# Designing a minibinder against a PadR family transcriptional regulator

The target is a PadR family transcriptional regulator, with this sequence: MDIQLKKGMLDVCVLAALKREESYGYKIITDIAPYIEISESTLYPILKRLESAGAVTTRSKAFNGRLRKYYAITEKGKEKIREFAADFEEMKKIYRFIAENNGHDEKGMV

The starting minibinder is: SALEEIYESRKAAMSSLFSPVKSYLAGLDKEAYKEIKDLEKEFSWNFYQAYKDGEEDGNPAKGLEKMRNVMVGTLRDIADIVRRGRRRRRRRLQ

Backbone model:
Amino acid sequence: MDIQLKKGMLDVCVLAALKREESYGYKIITDIAPYIEISESTLYPILKRLESAGAVTTRSKAFNGRLRKYYAITEKGKEKIREFAADFEEMKKIYRFIAENNGHDEKGMV
Amino acid sequence: SALEEIYESRKAAMSSLFSPVKSYLAGLDKEAYKEIKDLEKEFSWNFYQAYKDGEEDGNPAKGLEKMRNVMVGTLRDIADIVRRGRRRRRRRLQ
């Protein structure tokens, strides 16, 4: 899988994990693990990138006398999900065309 | 880097602590066992974040401070989990 495509898919996976409610780092890893397993070193740069792009916001809440950083999806983040879904639908149409012609006999055709 | 070496060393030390505590709690109290496993995951994330924040900010002293705070808080939470697990065990035996 292309590295740029994989990065785009992971970004949207993280956003999807935040769609119903805000969450925190290890819960995000746990929630997306059934679909794709990622590490802290993979998730940290994704969250930093999404925050920088305005796709998520952060806030700190007290937890056991310490601050826990929570992430919440923004409207821009939700639009990124919708854009990915639309782009993926278009790519599926193109893929089907390519796949149906992949076996095109080069000896007998052009 | 010096910060990365400290991160790896301290992460290994905490992992060495979690292992026997998990074994102890698994035989002591089911709820405490679940709590310690969740705490280990939270530590892993928070500790990595503290380390990377120090690196990306170019401020290793701040990174070390955050890492220390995560470790101290985690040790306190371990003690609390063990204490509660032992209390629940005693109640079941009475």

Every structure and every effect on binding described here is predicted by computation, not measured.

## 1. p.Asp53Trp

Problem: What happens when p.Asp53Trp puts a large aromatic side chain in place of a small acidic one on the binder's second helix?

Solution: The mutant scores below the starting design, which remains the template. Asp53 donates or accepts a hydrogen bond at target Tyr44, whereas the tryptophan mutant cannot be placed reliably on the target. Lost polar contact and added bulk are both plausible causes.

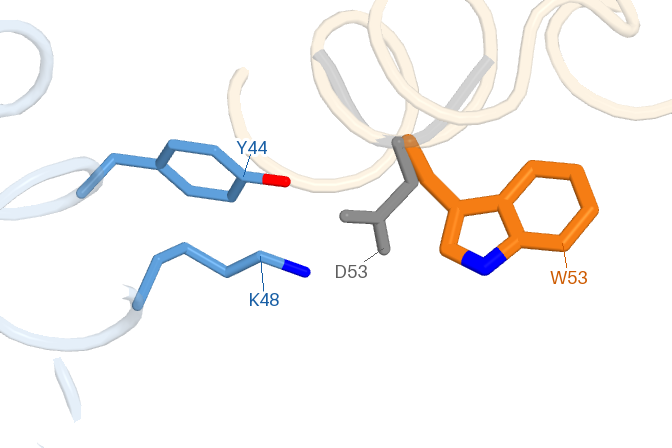
The p.Asp53Trp mutant is overlaid on the template's pose, with the old side chain gray, the new one orange, and target Tyr44 and Lys48 blue. In every panel, a dashed line is a polar contact in that particular model; the discussion ignores those that don't recur across predictions.

## 2. p.Tyr48Trp/p.Gly73Ala

Problem: How does the binder respond to p.Tyr48Trp/p.Gly73Ala, which enlarges a ring on helix 2 and adds a methyl group on helix 3?

Solution: The pair is predicted to weaken binding. In the template, Tyr48 rests against target Glu40, Ser41 and Tyr44, and the Gly73 backbone hydrogen-bonds to target Arg66. The mutant has no dependable pose, and neither mutation can be blamed individually.

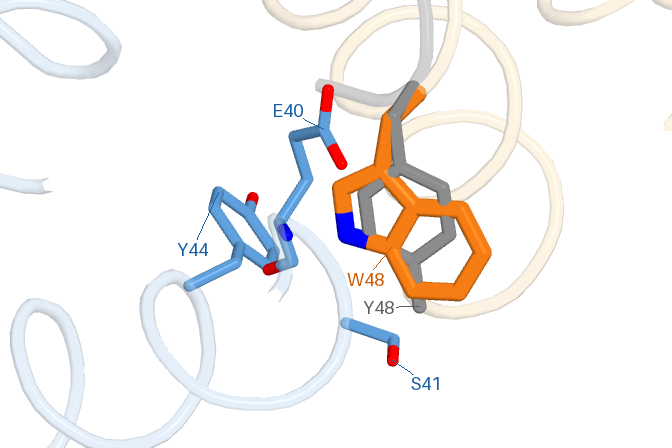
The p.Tyr48Trp mutation is shown with target Glu40, Ser41 and Tyr44.

## 3. p.Asp53Tyr/p.Glu56Arg

Problem: What follows when p.Asp53Tyr/p.Glu56Arg exchanges two acids on helix 2 for a ring and a positive charge?

Solution: This mutant underperforms in silico. Both original residues engage target Tyr44, Asp53 by hydrogen bonding and Glu56 by packing. Where their replacements sit is uncertain, so the effects of size and charge cannot be separated.

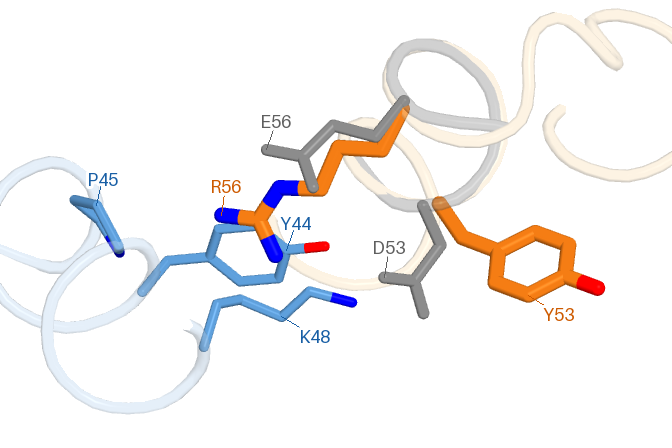
The p.Asp53Tyr/p.Glu56Arg mutant is overlaid on the template's pose beside target Tyr44, Pro45 and Lys48.

## 4. p.Glu42Ala

Problem: What is the effect of trimming a helix 2 glutamate with p.Glu42Ala?

Solution: Weaker binding is predicted. Glu42 lies against target Tyr26 and Phe63 and forms a salt bridge with target Arg68. Alanine has neither its reach nor its charge, which may explain why no convincing complex emerges.

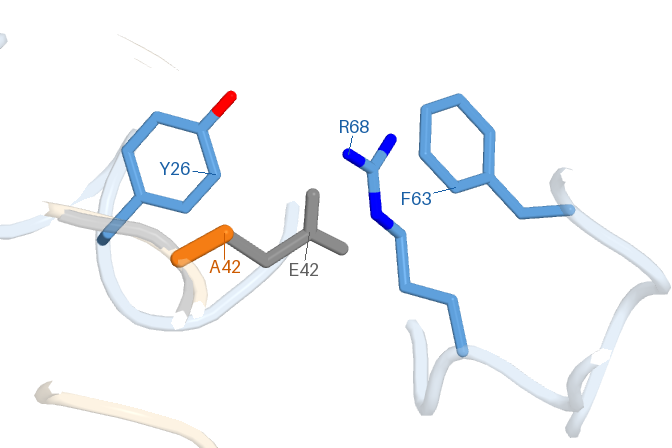
The p.Glu42Ala mutant is superimposed on the template's pose near target Tyr26, Phe63 and Arg68.

## 5. p.Glu42Ile

Problem: How does a larger hydrophobic residue fare at the same binder position, in p.Glu42Ile?

Solution: It also scores below the template, with no trustworthy pose. Isoleucine could in principle pack against the target's aromatic rings, but it cannot pair with target Arg68. Together, the two substitutions suggest that the negative charge matters.

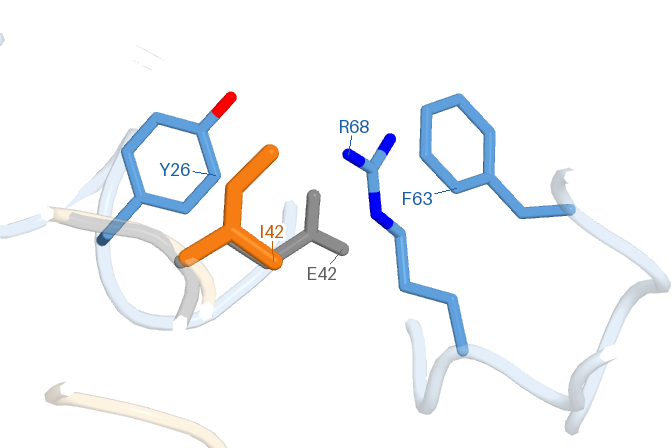
The p.Glu42Ile mutant is superimposed on the template's pose near target Tyr26, Phe63 and Arg68.

## 6. p.Tyr48Leu

Problem: What does p.Tyr48Leu do by making an aromatic position on helix 2 aliphatic?

Solution: The mutant is predicted to bind more weakly, and its placement is unresolved. Tyrosine's flat ring and hydroxyl may suit the partly polar patch of target Glu40, Ser41 and Tyr44 better than branched leucine does.

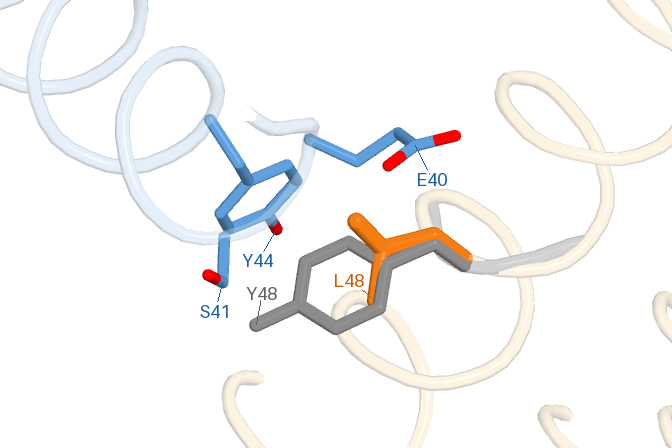
The p.Tyr48Leu mutant is laid over the template's pose with target Glu40, Ser41 and Tyr44.

## 7. p.Lys41Gly

Problem: What happens when p.Lys41Gly removes a side chain from helix 2?

Solution: The mutant outperforms the template in silico and takes its place. Lys41 leans on target Tyr26, which Gly41 only grazes, while binder Asp53 gains a salt bridge to target Lys69. Glycine usually destabilizes helices, so the gain is not obvious from local chemistry. Perhaps removing lysine lets the helix settle more favorably on the target.

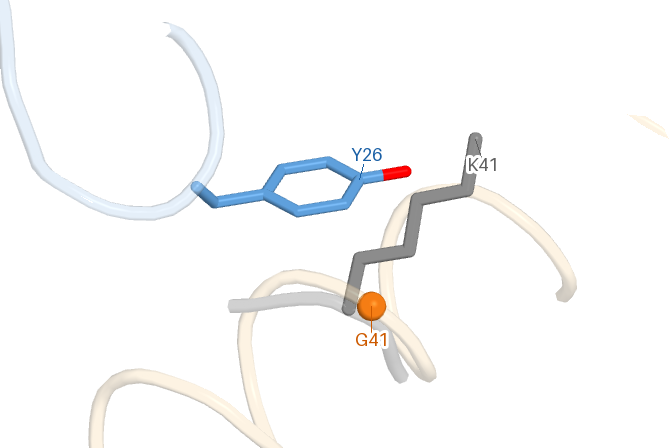
The p.Lys41Gly mutation is shown beside target Tyr26.

## 8. p.Lys52Arg

Problem: With Gly41 carried forward, how does p.Lys52Arg, a swap of basic residues on helix 2, compare?

Solution: It scores about level with the template, and Lys52 stays. Either side chain lies against target Tyr44. Both are long and positively charged, and arginine's guanidinium group appears to add little.

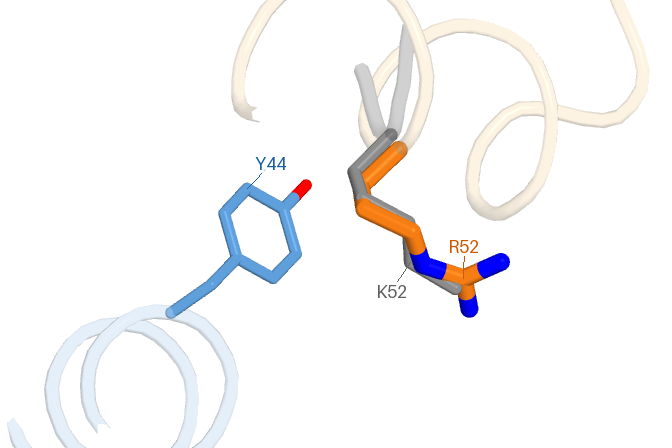
The p.Lys52Arg mutation is shown beside target Tyr44.

## 9. p.Trp45Phe

Problem: What comes of using a smaller aromatic residue on helix 2, through p.Trp45Phe?

Solution: The mutation is predicted to weaken binding. Trp45 spans target Gly25, Tyr26, Glu40, Leu43, Tyr44 and Leu47. Phenylalanine keeps only Gly25, Glu40 and Leu43, suggesting that a single ring is too small to fill this site.

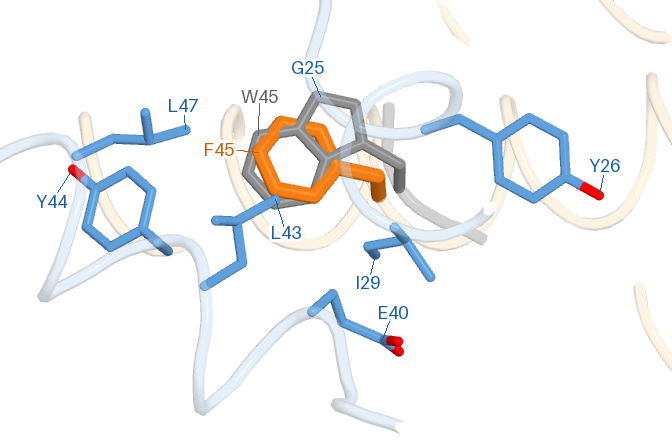
The p.Trp45Phe mutation appears among target Gly25, Tyr26, Ile29, Glu40, Leu43, Tyr44 and Leu47.

## 10. p.Asp53Phe

Problem: How does the template respond to a nonpolar ring on helix 2, introduced by p.Asp53Phe?

Solution: The mutant scores far below it and has no reliable pose. Asp53 here makes backbone and side-chain hydrogen bonds with target Tyr44, plus the salt bridge to target Lys69. A phenyl ring cannot reproduce the carboxylate's chemistry, and the earlier tryptophan and tyrosine mutants are consistent with aromatic bulk fitting poorly here.

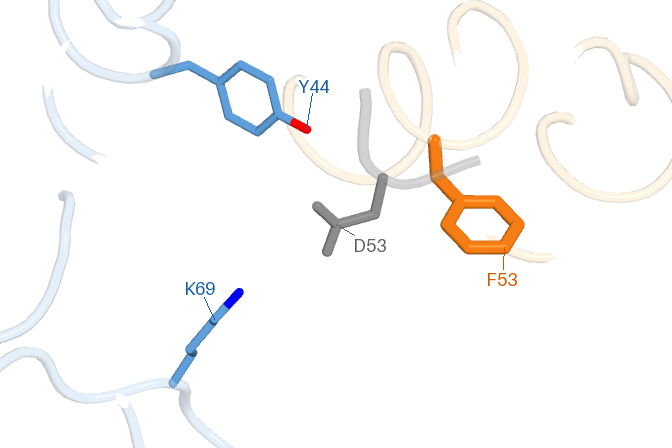
The p.Asp53Phe mutation is shown with target Tyr44 and Lys69.

## 11. p.Gly41Phe/p.Ser44Asn

Problem: What results when p.Gly41Phe/p.Ser44Asn enlarges two residues a turn apart on helix 2?

Solution: Much weaker binding is predicted, with no credible placement on the target. In the template, Gly41 just brushes target Tyr26 and Ser44 hydrogen-bonds to target Glu40. Phenylalanine might crowd the surface, or asparagine might upset the hydrogen bond, but this pair cannot distinguish those explanations.

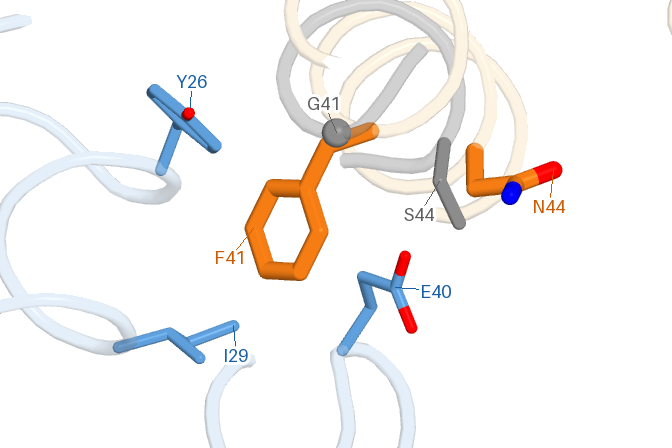
The p.Gly41Phe/p.Ser44Asn mutations are shown with target Tyr26, Ile29 and Glu40.

## 12. p.Gln49Ala

Problem: What does shortening a polar side chain on helix 2 with p.Gln49Ala do?

Solution: It is predicted to strengthen binding, and the mutant becomes the template. Gln49 hydrogen-bonds to target Tyr71, whereas Ala49 nestles against target Tyr44. Binder Asp53 also loses its salt bridge to target Lys69. Compact packing and alanine's preference for helices may outweigh these polar losses.

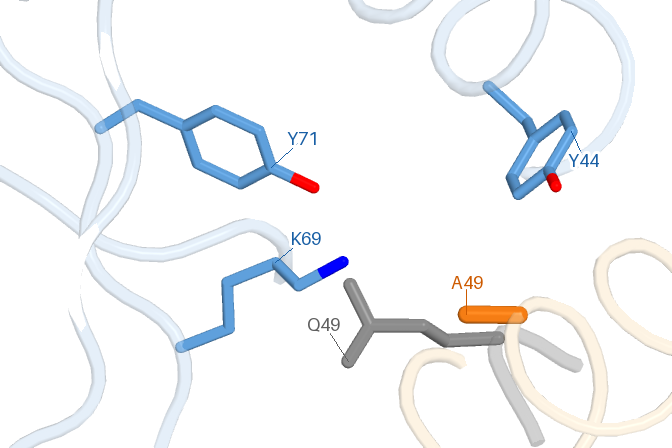
The p.Gln49Ala mutation is shown with target Tyr44, Lys69 and Tyr71.

## 13. p.Trp45Phe

Problem: How does p.Trp45Phe fare now that the binder carries both Gly41 and Ala49?

Solution: It underperforms in silico by a wide margin. Phe45 retains tryptophan's partners except target Tyr26. Target Tyr44 also loses its backbone hydrogen bond with binder Asp53 and its packing with binder Glu56.

Meanwhile, binder Lys11 and Asp53 gain salt bridges to target Glu40 and Lys48, respectively, and binder Asp77 gains packing against target Arg66. These additions apparently cannot compensate for the poorer fit around the target's tyrosines.

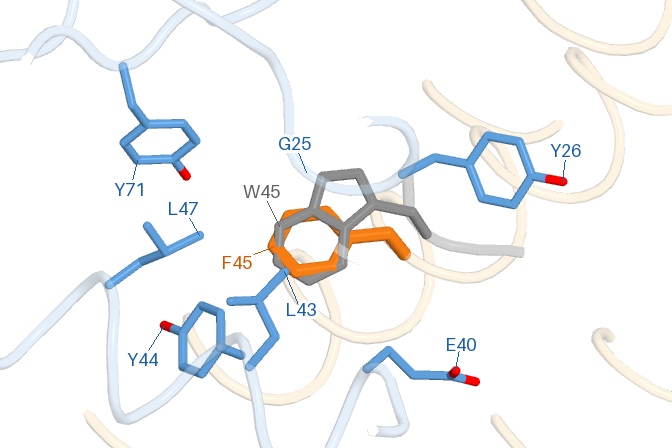
The p.Trp45Phe mutation appears among target Gly25, Tyr26, Glu40, Leu43, Tyr44, Leu47 and Tyr71.

## 14. p.Glu42Asp/p.Ala49Gln

Problem: What happens when p.Glu42Asp/p.Ala49Gln shortens an acid and restores glutamine on helix 2?

Solution: The mutant scores below the template. Asp42 keeps the salt bridge to target Arg68 but lacks glutamate's packing against target Tyr24 and Tyr26. Gln49 touches target Tyr44, as alanine does, and recovers its hydrogen bond to target Tyr71. Since glutamine alone already scores below alanine here, the contribution of Asp42 remains unclear.

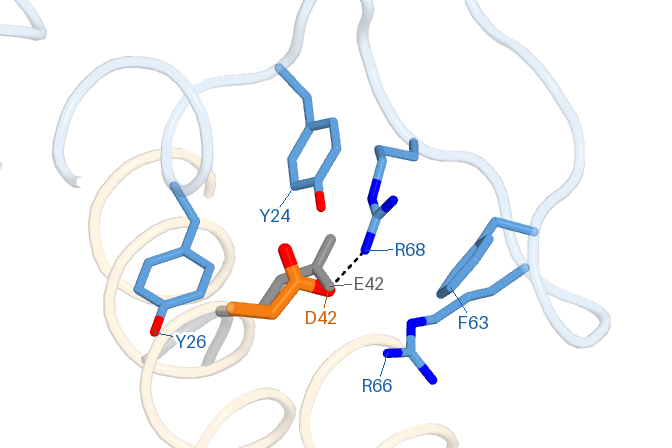
The p.Glu42Asp mutation is shown with target Tyr24, Tyr26, Phe63, Arg66 and Arg68.

## 15. p.Glu5Lys/p.Asp77Ser

Problem: What is the effect of p.Glu5Lys/p.Asp77Ser, which reverses a charge on helix 1 and removes one from helix 3?

Solution: This mutant is predicted to bind more tightly and becomes the template. Binder position 5 has no persistent target contact before or after. Ser77 hydrogen-bonds to target Arg66 in place of aspartate's salt bridge, and binder Glu42 gains a salt bridge to that arginine. The rearranged network or the altered overall charge may help, but neither mutation can take sole credit.

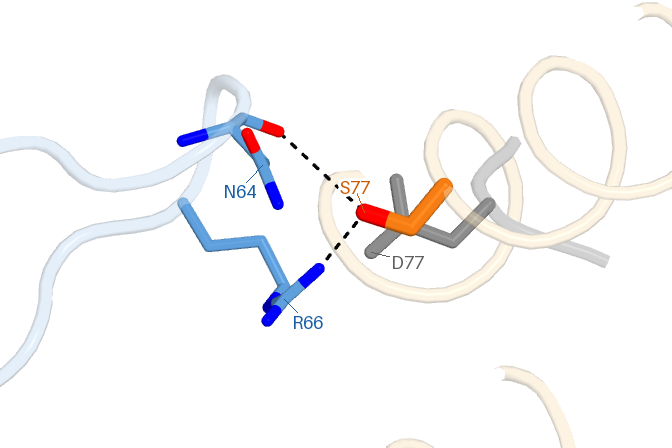
The p.Asp77Ser mutation is shown with target Asn64 and Arg66.

## 16. p.Trp45Phe

Problem: With Lys5 and Ser77 also in the template, what does p.Trp45Phe do?

Solution: Binding is predicted to weaken, so Trp45 stays. Phenylalanine misses target Tyr26 while keeping tryptophan's other partners, and binder Lys11 gains a salt bridge to target Glu40. The Tyr26 contact disappears in every background tested, which suggests that tryptophan's longer reach matters.

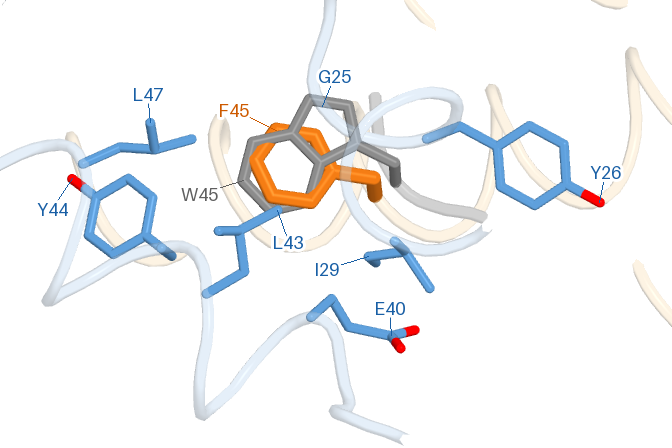
The p.Trp45Phe mutation appears among target Gly25, Tyr26, Ile29, Glu40, Leu43, Tyr44 and Leu47.

## What the predictions favor

The best design carries p.Glu5Lys/p.Lys41Gly/p.Gln49Ala/p.Asp77Ser and scores far above the starting design, with a confidently predicted interface.

Its sequence is: SALEKIYESRKAAMSSLFSPVKSYLAGLDKEAYKEIKDLEGEFSWNFYAAYKDGEEDGNPAKGLEKMRNVMVGTLRSIADIVRRGRRRRRRRLQ

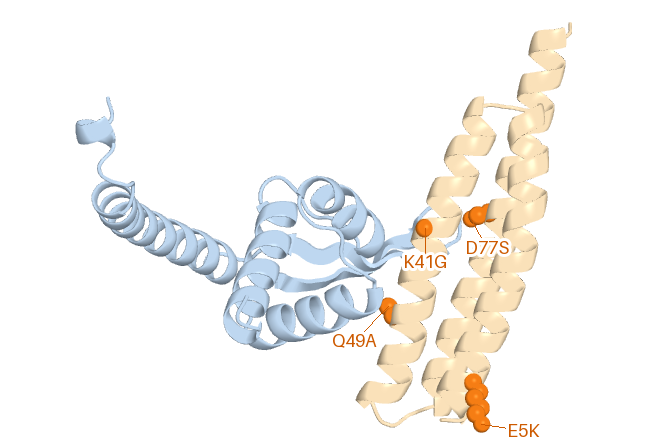
The whole final complex shows the target in pale blue and the binder in pale orange, with side chains that differ from the start as orange spheres.

Binder helix 2 carries most of the modelled interface. At its center, the predictions favor tryptophan at position 45, broad enough to reach both Tyr26 and Tyr44 of the target. Binder Tyr48, Ala49, Lys52, Asp53 and Glu56 also gather around target Tyr44. Among the residues tried, position 48 favors tyrosine, 49 favors compact alanine, and 53 favors small, polar aspartate, while 52 accepts lysine or arginine.

Earlier in that helix, glycine is preferred to lysine at 41, and Ser44 supplies a hydrogen bond to target Glu40. Position 42 favors glutamate, which packs against target Tyr24 and Tyr26 while pairing with target Arg66 and Arg68. Binder Leu39 and Ser77 also meet Arg66, although Leu39 is never varied and Ser77 is tested only alongside Lys5.

The predictions argue against shrinking the ring at binder position 45, replacing the acid at 42 with a nonpolar residue, and placing leucine at 48 or an aromatic residue at 53. Enlarging 41 and 44 together is also strongly disfavored. Overall, they favor a close fit around the target's tyrosines over extra salt bridges gained at its expense.